# Mutating a nanobody against an AraC family regulator

The starting design was a 125-residue nanobody (VHH) modelled against an AraC family transcriptional regulator from Chitinophaga. All structures and binding outcomes here were computed, and none was measured in an assay.

Target sequence: MKIIKHTFEAAIPTVYVEAASFPEGIRPAFDELCGGLKMQGRTLYGVTERMNGKWVYRACATDLGDNPQLPRYNIPAGKYLAYVLPDWEKHMPMIGQYFEWLLEHPDAKADTIALEYYKTMDEVWLMVQHK

Starting binder: QVQLQESGGGLVQAGGSLRLSCAASGRTFYVAAMGWFRQAPGKEREFVATIKLARGTTYYTDSVKGRFTISRDNAKNTVYLQMNSLKPDDTAVYYCAAKHFLRTNYRDPNDVDYWGQGTQVTVSS

Predicted complex (target, then binder):
Amino acid sequence: MKIIKHTFEAAIPTVYVEAASFPEGIRPAFDELCGGLKMQGRTLYGVTERMNGKWVYRACATDLGDNPQLPRYNIPAGKYLAYVLPDWEKHMPMIGQYFEWLLEHPDAKADTIALEYYKTMDEVWLMVQHK
Amino acid sequence: QVQLQESGGGLVQAGGSLRLSCAASGRTFYVAAMGWFRQAPGKEREFVATIKLARGTTYYTDSVKGRFTISRDNAKNTVYLQMNSLKPDDTAVYYCAAKHFLRTNYRDPNDVDYWGQGTQVTVSS
């Protein structure tokens, strides 16, 4: 499997719905997010992190400055390690193992987020922050 | 949710062997490690062994090193614990455990995301 490096030059502002549970609440969170927004011009992201001993997942979409009544989250700028996965639905059953492989990389940041970047309808990038 | 089904427990004489199996089913998407904990009567649940599913890296508690072997079959979503040279002190309920990814302590029962129902292992003297 091939890991690449990718840099976000600036933080990515998003609006989000927090999943009610992990991982069962992820699909409903995206359904709620997408049902409440005009999606043209937005990119979807999934952000996993551990906060206060709990797993937190945010279903995120690009913030277009149109002030939806949703909370905001900025995806951190900087360098990331990534797997690029075409046909992402085929890879869903293995997503935790792909992230674990990224986290074992010596350049992975210890307190990283885990980012799902839905680059296109078919392609996801699984990303963790570089040191 | 993830369901964990253990099998293979039972009664065995000291010096004998048992092989435990744990099959994972359900939404295993974010599961990255599986393992075994055990709980003897009157004691706290303790770490036995863990295997990381992507690369097969293993960890053991000191008292079982050289006697127990954890392995995986990713095609079947199953992990195994081969227990050799069993001692009466190994008598316990053995619980399968599964854990989501992110760097956390694989030895800590409070960081386990899913537990099996447990299977009894009894080692007679």

Numbering runs sequentially along each chain and follows no antibody scheme.

The binder sat across helices, strands and loops. In CDR1, its F29 formed backbone hydrogen bonds with target I95 and G96, while its Y30 nestled among hydrophobic side chains. In CDR2, K52 and R55 met an acidic helix face bearing target E100 and E104. CDR3 laid F101 between that helix and the strands, and also reached target R50 and W55. Each mutant was made from, and compared with, the best design so far, called the incumbent.

## 1. D113P

Binder D113, in CDR3, rested against target W55 and hydrogen-bonded to it. The D113P form was predicted to grip the target less tightly, so the starting design stayed. No reliable pose emerged. Proline removes the hydrogen-bonding side chain and restricts the backbone, and either may have been costly in this sequence.

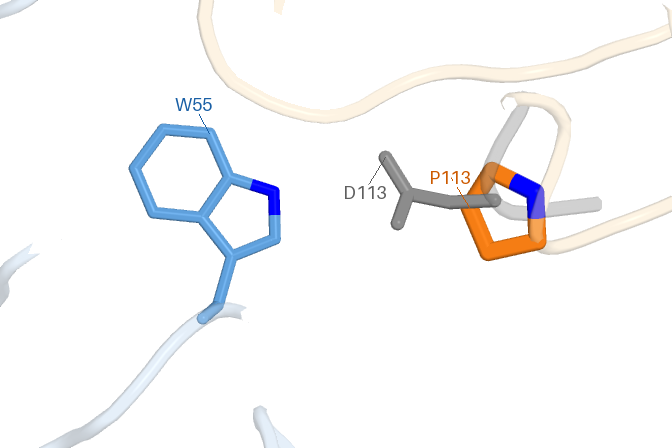
D113P is shown beside target W55, with the old side chain gray, the new one orange and the target blue. These views use one predicted model apiece and draw its polar contacts as dashes; the text follows the consensus of the predictions, so the two can differ.

## 2. R103T and D111E

In CDR3, R103 touched target L103 and hydrogen-bonded to its backbone, while D111 formed a salt bridge with target R50. The predicted outcome was a gain, and this mutant became the incumbent. Binder E111 kept the bridge, and T103 only grazed target R50 and W55. Glutamate's longer reach may have helped, as may removing a positive charge near R50, but the mutations were not tested separately.

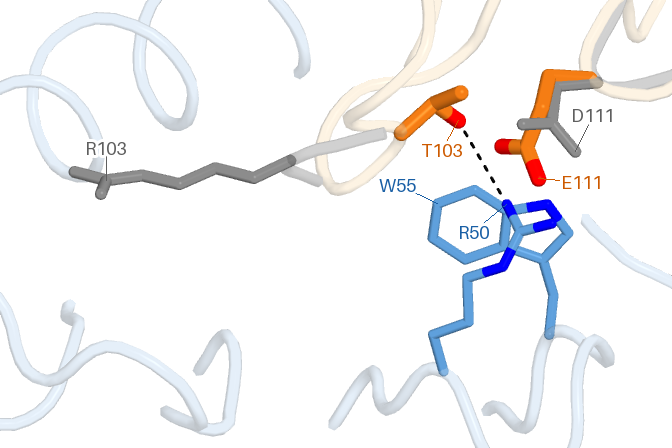
R103T and D111E are shown with target R50 and W55, the old binder overlaid on the new pose.

## 3. R27P, T104P and D113P

In the incumbent, CDR1's R27 skimmed target P23 and E24. In CDR3, T104 had no lasting contact and D113 now only brushed target W55. The mutant's interface was computed to bind better, and all three prolines were carried forward.

Binder P27 settled against target E24, P104 grazed target R50, and P113 made no consistent contact. Binder F101 gained a backbone hydrogen bond to target W55, while F29 left target M92. The prolines may have favored a useful loop shape. D113P had lost alone, so either its context mattered or its companions outweighed it.

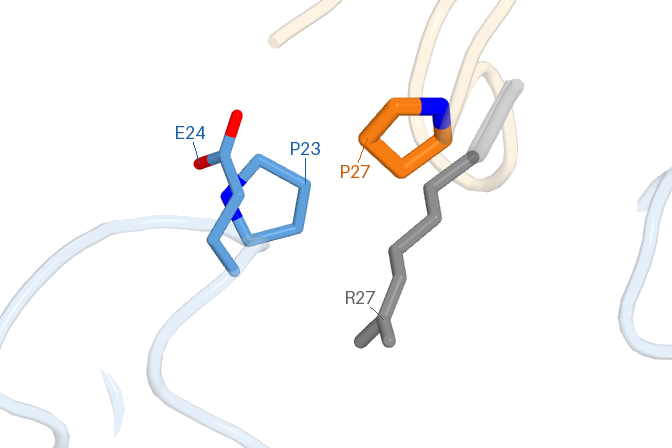
R27P is shown with target P23 and E24.

## 4. H100R

Binder H100, in CDR3, lay against the aromatic rings of target F22 and W55. With H100R in the sequence, predicted affinity was far lower, and the incumbent stayed. Arginine kept both neighbors and added a hydrogen bond to the F22 backbone, while binder F101 gained packing against W55. These contacts did not explain the loss, although confining a flexible, charged side chain may have carried a cost.

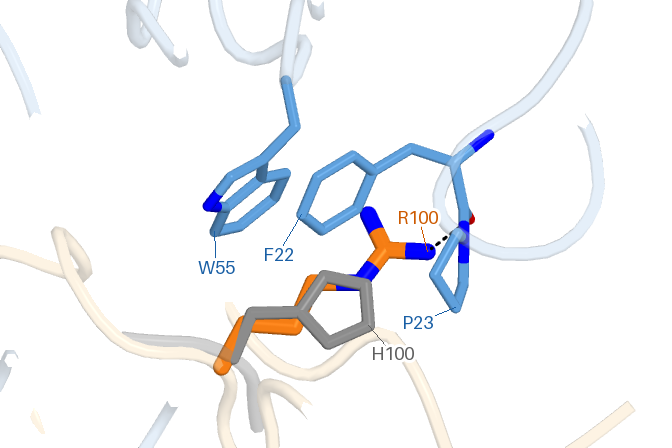
H100R is shown with target F22, P23 and W55.

## 5. H100G

This mutation removed the same histidine's ring from target F22 and W55. Modelled with the target, the mutant seemed a much weaker binder and was set aside. Its placement was uncertain, but glycine plausibly left a gap and loosened CDR3.

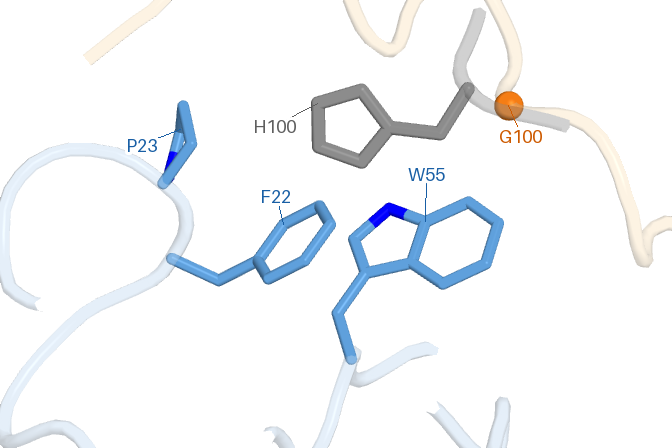
H100G is shown with target F22, P23 and W55.

## 6. P27Q, L53Y and Y106N

Binder P27 touched target E24, CDR2's L53 touched target Q97, and CDR3's Y106 hydrogen-bonded to target E100. These mutations were predicted to leave the binder holding far less tightly, and none was kept. With every CDR altered and no dependable pose, the cause was unclear. One possibility is that the shorter asparagine could not reach E100.

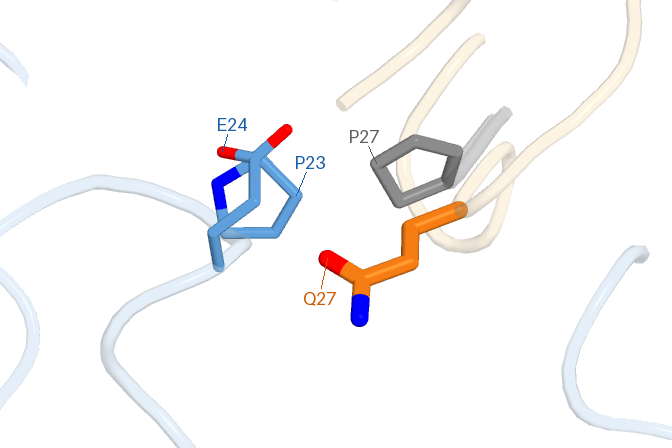
P27Q is shown with target P23 and E24.

## 7. V31A, R55G and L102I

CDR1's V31 brushed target G96 and Q97. CDR2's R55 lay against target W101 and formed a salt bridge with E104, while CDR3's L102 contacted target T48, W55 and L103. This form was predicted to grip far less tightly and was dropped. No trustworthy pose was available. Glycine could supply neither arginine's charge nor its packing, making R55G a plausible but unproven cause.

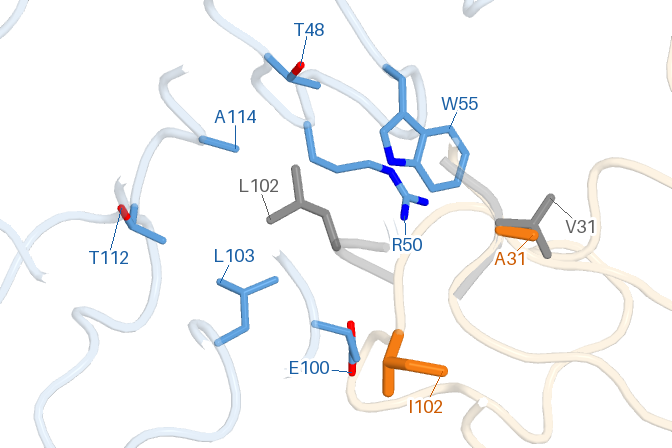
L102I and V31A are overlaid on the earlier design's pose, with target residues including T48, W55, E100 and L103.

## 8. F29H, A54P and F101A

Binder F29 contacted target P93 and G96, and CDR2's A54 touched target Q97. Binder F101 sat among target F22, T48, F99, L103 and A114, with a backbone hydrogen bond to W55. The computed outcome against the incumbent was a loss, so nothing was carried forward.

Binder H29 touched target P23, M92 and P93 and made backbone hydrogen bonds with I95 and G96. Binder P54 still met target Q97, but A101 retained only target F99. Emptying that largely hydrophobic pocket was the likeliest cost, though F101A was not tested alone.

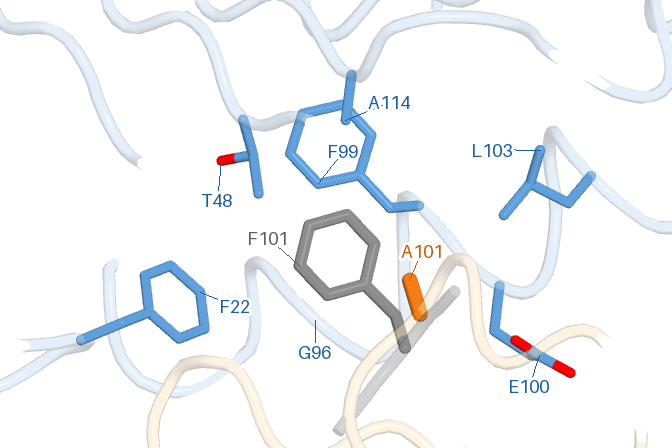
F101A is shown with target residues including F22, T48, F99, L103 and A114.

## 9. T57R

Binder T57, in CDR2, had no persistent contact with the target. The T57R interface was predicted to bind about as well, and the incumbent stayed. Arginine only just reached target E104, suggesting that a nearby opposite charge offered little without a settled salt bridge.

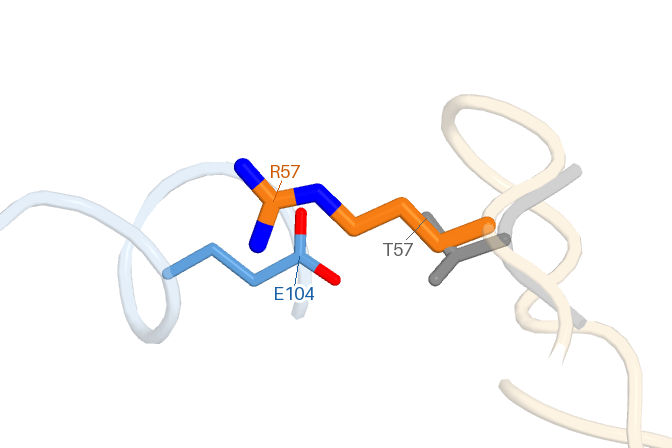
T57R is shown with target E104.

## 10. P104Q

Binder P104 made glancing contact with target R50. With P104Q in place, expected affinity was essentially unchanged, and proline was retained. Glutamine also grazed R50. Binder F29 regained target M92 while F101 lost target L103. Position 104 was apparently peripheral enough to accept either residue.

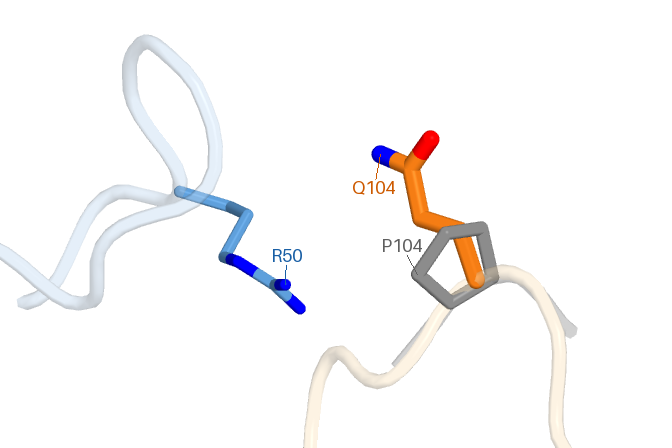
P104Q is shown with target R50.

## 11. F101Y

This mutation added a hydroxyl to the binder ring surrounded by target F22, T48, F99, L103 and A114. In the model, F101Y seemed a far weaker binder and was rejected. No pose could be assigned with confidence. The pocket probably lacked room or a hydrogen-bond partner for the hydroxyl, which is costly to strip of water.

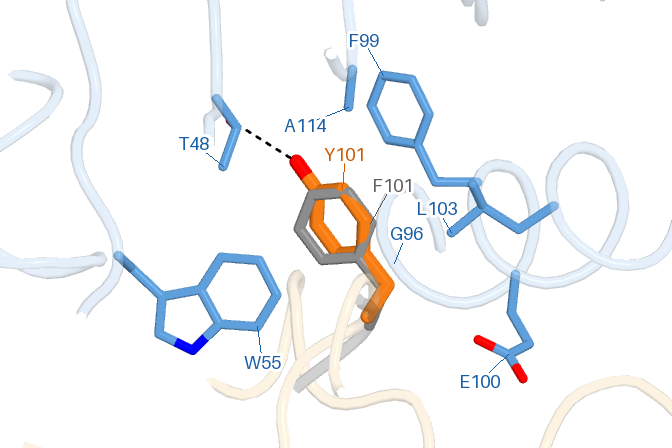
F101Y is shown with target residues including T48, F99, L103 and A114.

## 12. V31Y

Binder V31 lightly touched target G96 and Q97. V31Y was predicted to leave binding much weaker, so valine stayed. No clear pose emerged to explain this. The bulky ring may have crowded the interface or disturbed CDR1 next to binder Y30.

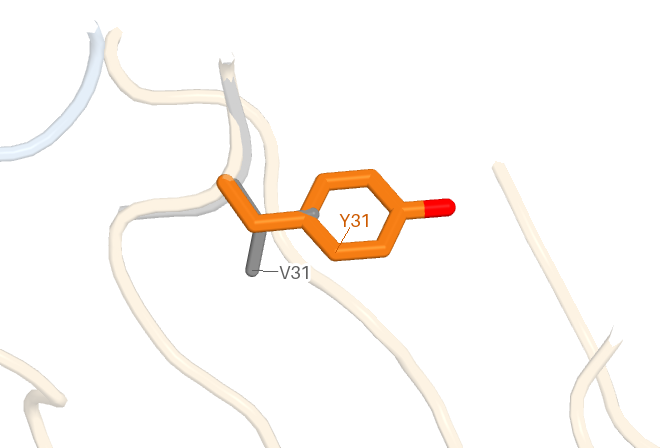
V31Y is shown with no target residue close enough to be drawn.

## 13. Y30D and P104N

Binder Y30 nestled against target F22, P23, I26 and I95 and hydrogen-bonded to E116, while binder P104 skimmed target R50. This form was computed to grip far less tightly and was discarded. Its pose was unresolved. Since position 104 had tolerated glutamine, suspicion fell on Y30D, which would put a short, negative side chain near a hydrophobic patch and a glutamate.

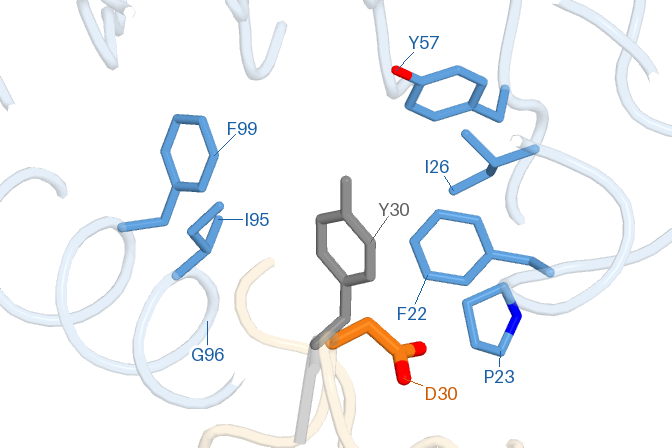
Y30D is shown with target residues including F22, P23, I26 and I95.

## 14. K99A

Binder K99, at the base of CDR3, had no stable target contact. The predicted outcome for K99A was a gain, making it the new incumbent. Alanine did not engage the target either, but binder T103 gained a hydrogen bond to target R50, and binder Y106 gained packing against target E100. Removing the long, charged side chain probably helped indirectly, by letting CDR3 settle.

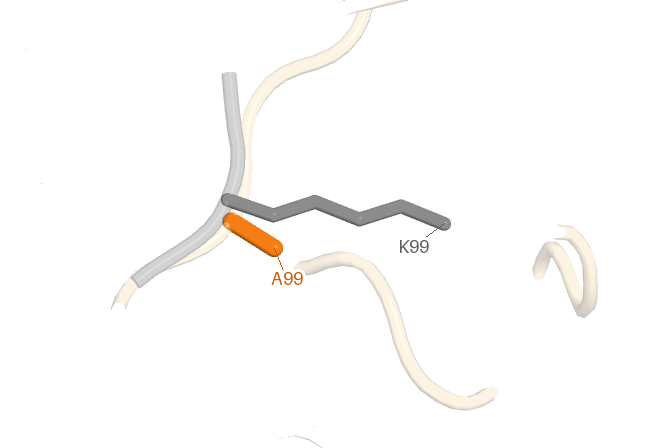
K99A is shown with no target residue close enough to be drawn.

## 15. P27R and P113D

These mutations restored starting residues. Binder P27 now rested on target P23 and E24, and P113 on target W55. The mutant's interface was modelled as binding worse, so both prolines stayed. Binder R27 touched E24 and D113 recovered its hydrogen bond to W55, but binder F101 lost its packing against target F22 and its backbone bond to W55. One or both prolines may therefore have helped position F101 in this background.

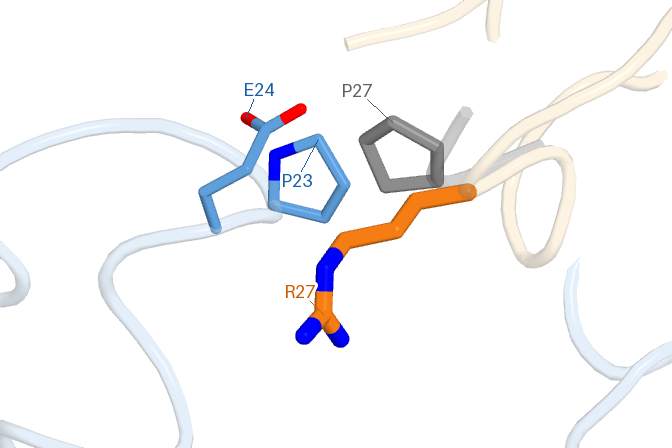
P27R is shown with target P23 and E24.

## 16. H100F

Binder H100 still lay against target F22 and W55. Once H100F was introduced, predicted affinity was lower, and histidine was kept. Phenylalanine touched the same rings plus target P23, while binder T103 lost its hydrogen bond to target R50. Together with the arginine and glycine mutants, this suggested that the site preferred a compact, polar ring.

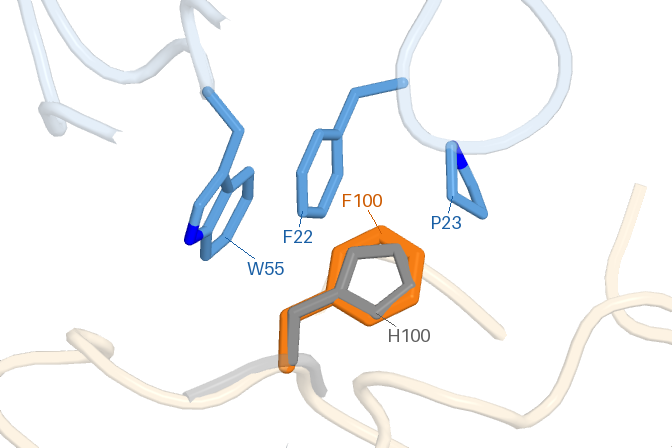
H100F is shown with target F22, P23 and W55.

## 17. V31N and A54L

Binder V31 grazed target G96 and Q97, and A54 sat against target Q97 and W101. The modelled mutant appeared a far weaker binder and was not kept.

Binder N31 made the same faint contacts. Binder L54 spread over target M1, Q97, Y98 and W101, with a backbone hydrogen bond to Q97. However, binder H100 lost target W55, and F101 lost target F22 and T48. The larger leucine may have shifted the binder at CDR3's expense, although V31N could also have contributed.

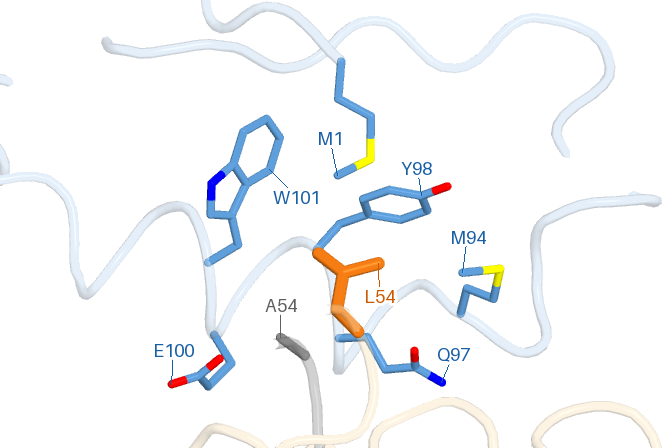
A54L is shown with target residues including M1, Q97, Y98 and W101.

## 18. Y30N, A32Q and R55I

Binder Y30 contacted target F22, P23, I26, I95 and E116. CDR1's A32 touched target E100, and binder R55 engaged target W101 and E104. The mutations were expected to leave binding far weaker, and the incumbent stood. No convincing pose resulted. Losing the aromatic ring, crowding E100 or giving up the salt bridge to E104 could each have mattered.

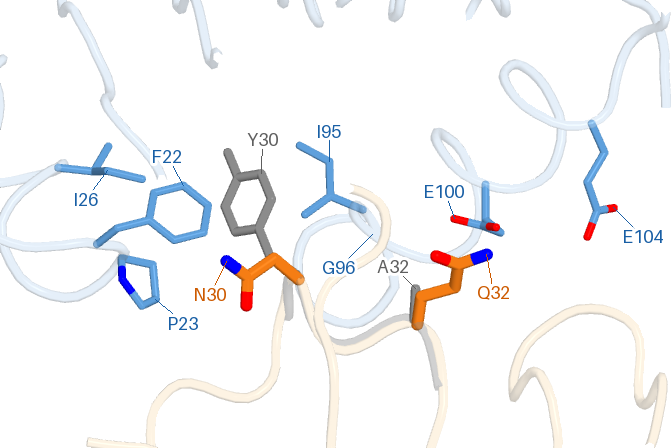
Y30N and A32Q are overlaid on the earlier design's pose, with target residues including F22, I26, I95 and E100.

## The final design and what the predictions favor

The best design was mutant 14, carrying R27P, K99A, R103T, T104P, D111E and D113P. It was predicted to bind far better than the start, and its interface was modelled with confidence.

Final binder: QVQLQESGGGLVQAGGSLRLSCAASGPTFYVAAMGWFRQAPGKEREFVATIKLARGTTYYTDSVKGRFTISRDNAKNTVYLQMNSLKPDDTAVYYCAAAHFLTPNYRDPNEVPYWGQGTQVTVSS

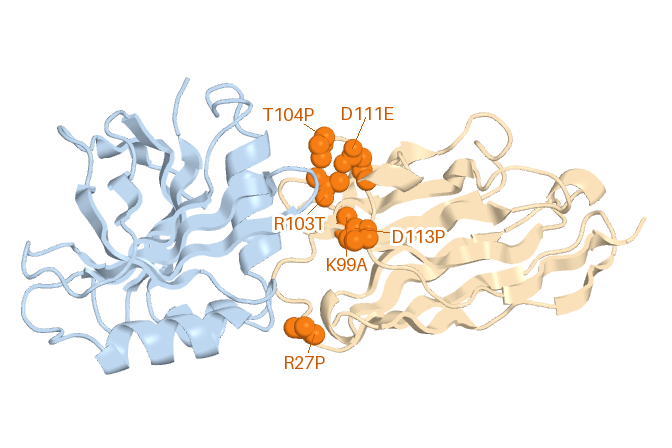
The whole final complex is shown with the target pale blue, the binder pale orange and the side chains that differ from the start as orange spheres.

The predictions favored an aromatic core on the binder: tyrosine at 30 for the patch around target I26 and I95, histidine at 100 against target F22 and W55, and phenylalanine at 101 in the pocket by target F99, L103 and A114. Binder L102 added hydrophobic packing, and the F29 backbone bonded to target I95 and G96.

Around that core, the favored design matched charges and hydrogen bonds. Its basic K52 and R55, along with Y106, faced the helix bearing target E100 and E104, while its acidic E111 and polar T103 met target R50. Alanine at 99 and the proline pair at 27 and 113 were also preferred, probably for loop shape. Binder positions 57 and 104 showed some tolerance.

The predictions argued against replacing binder H100, adding a hydroxyl to F101 or putting a bulky ring at 31. Less directly, combined mutants warned against shrinking Y30 or F101, removing the R55 charge or enlarging A54. Extra local contacts were no guarantee of improvement, and the predicted gains came from keeping the aromatic core while adjusting the loops around it.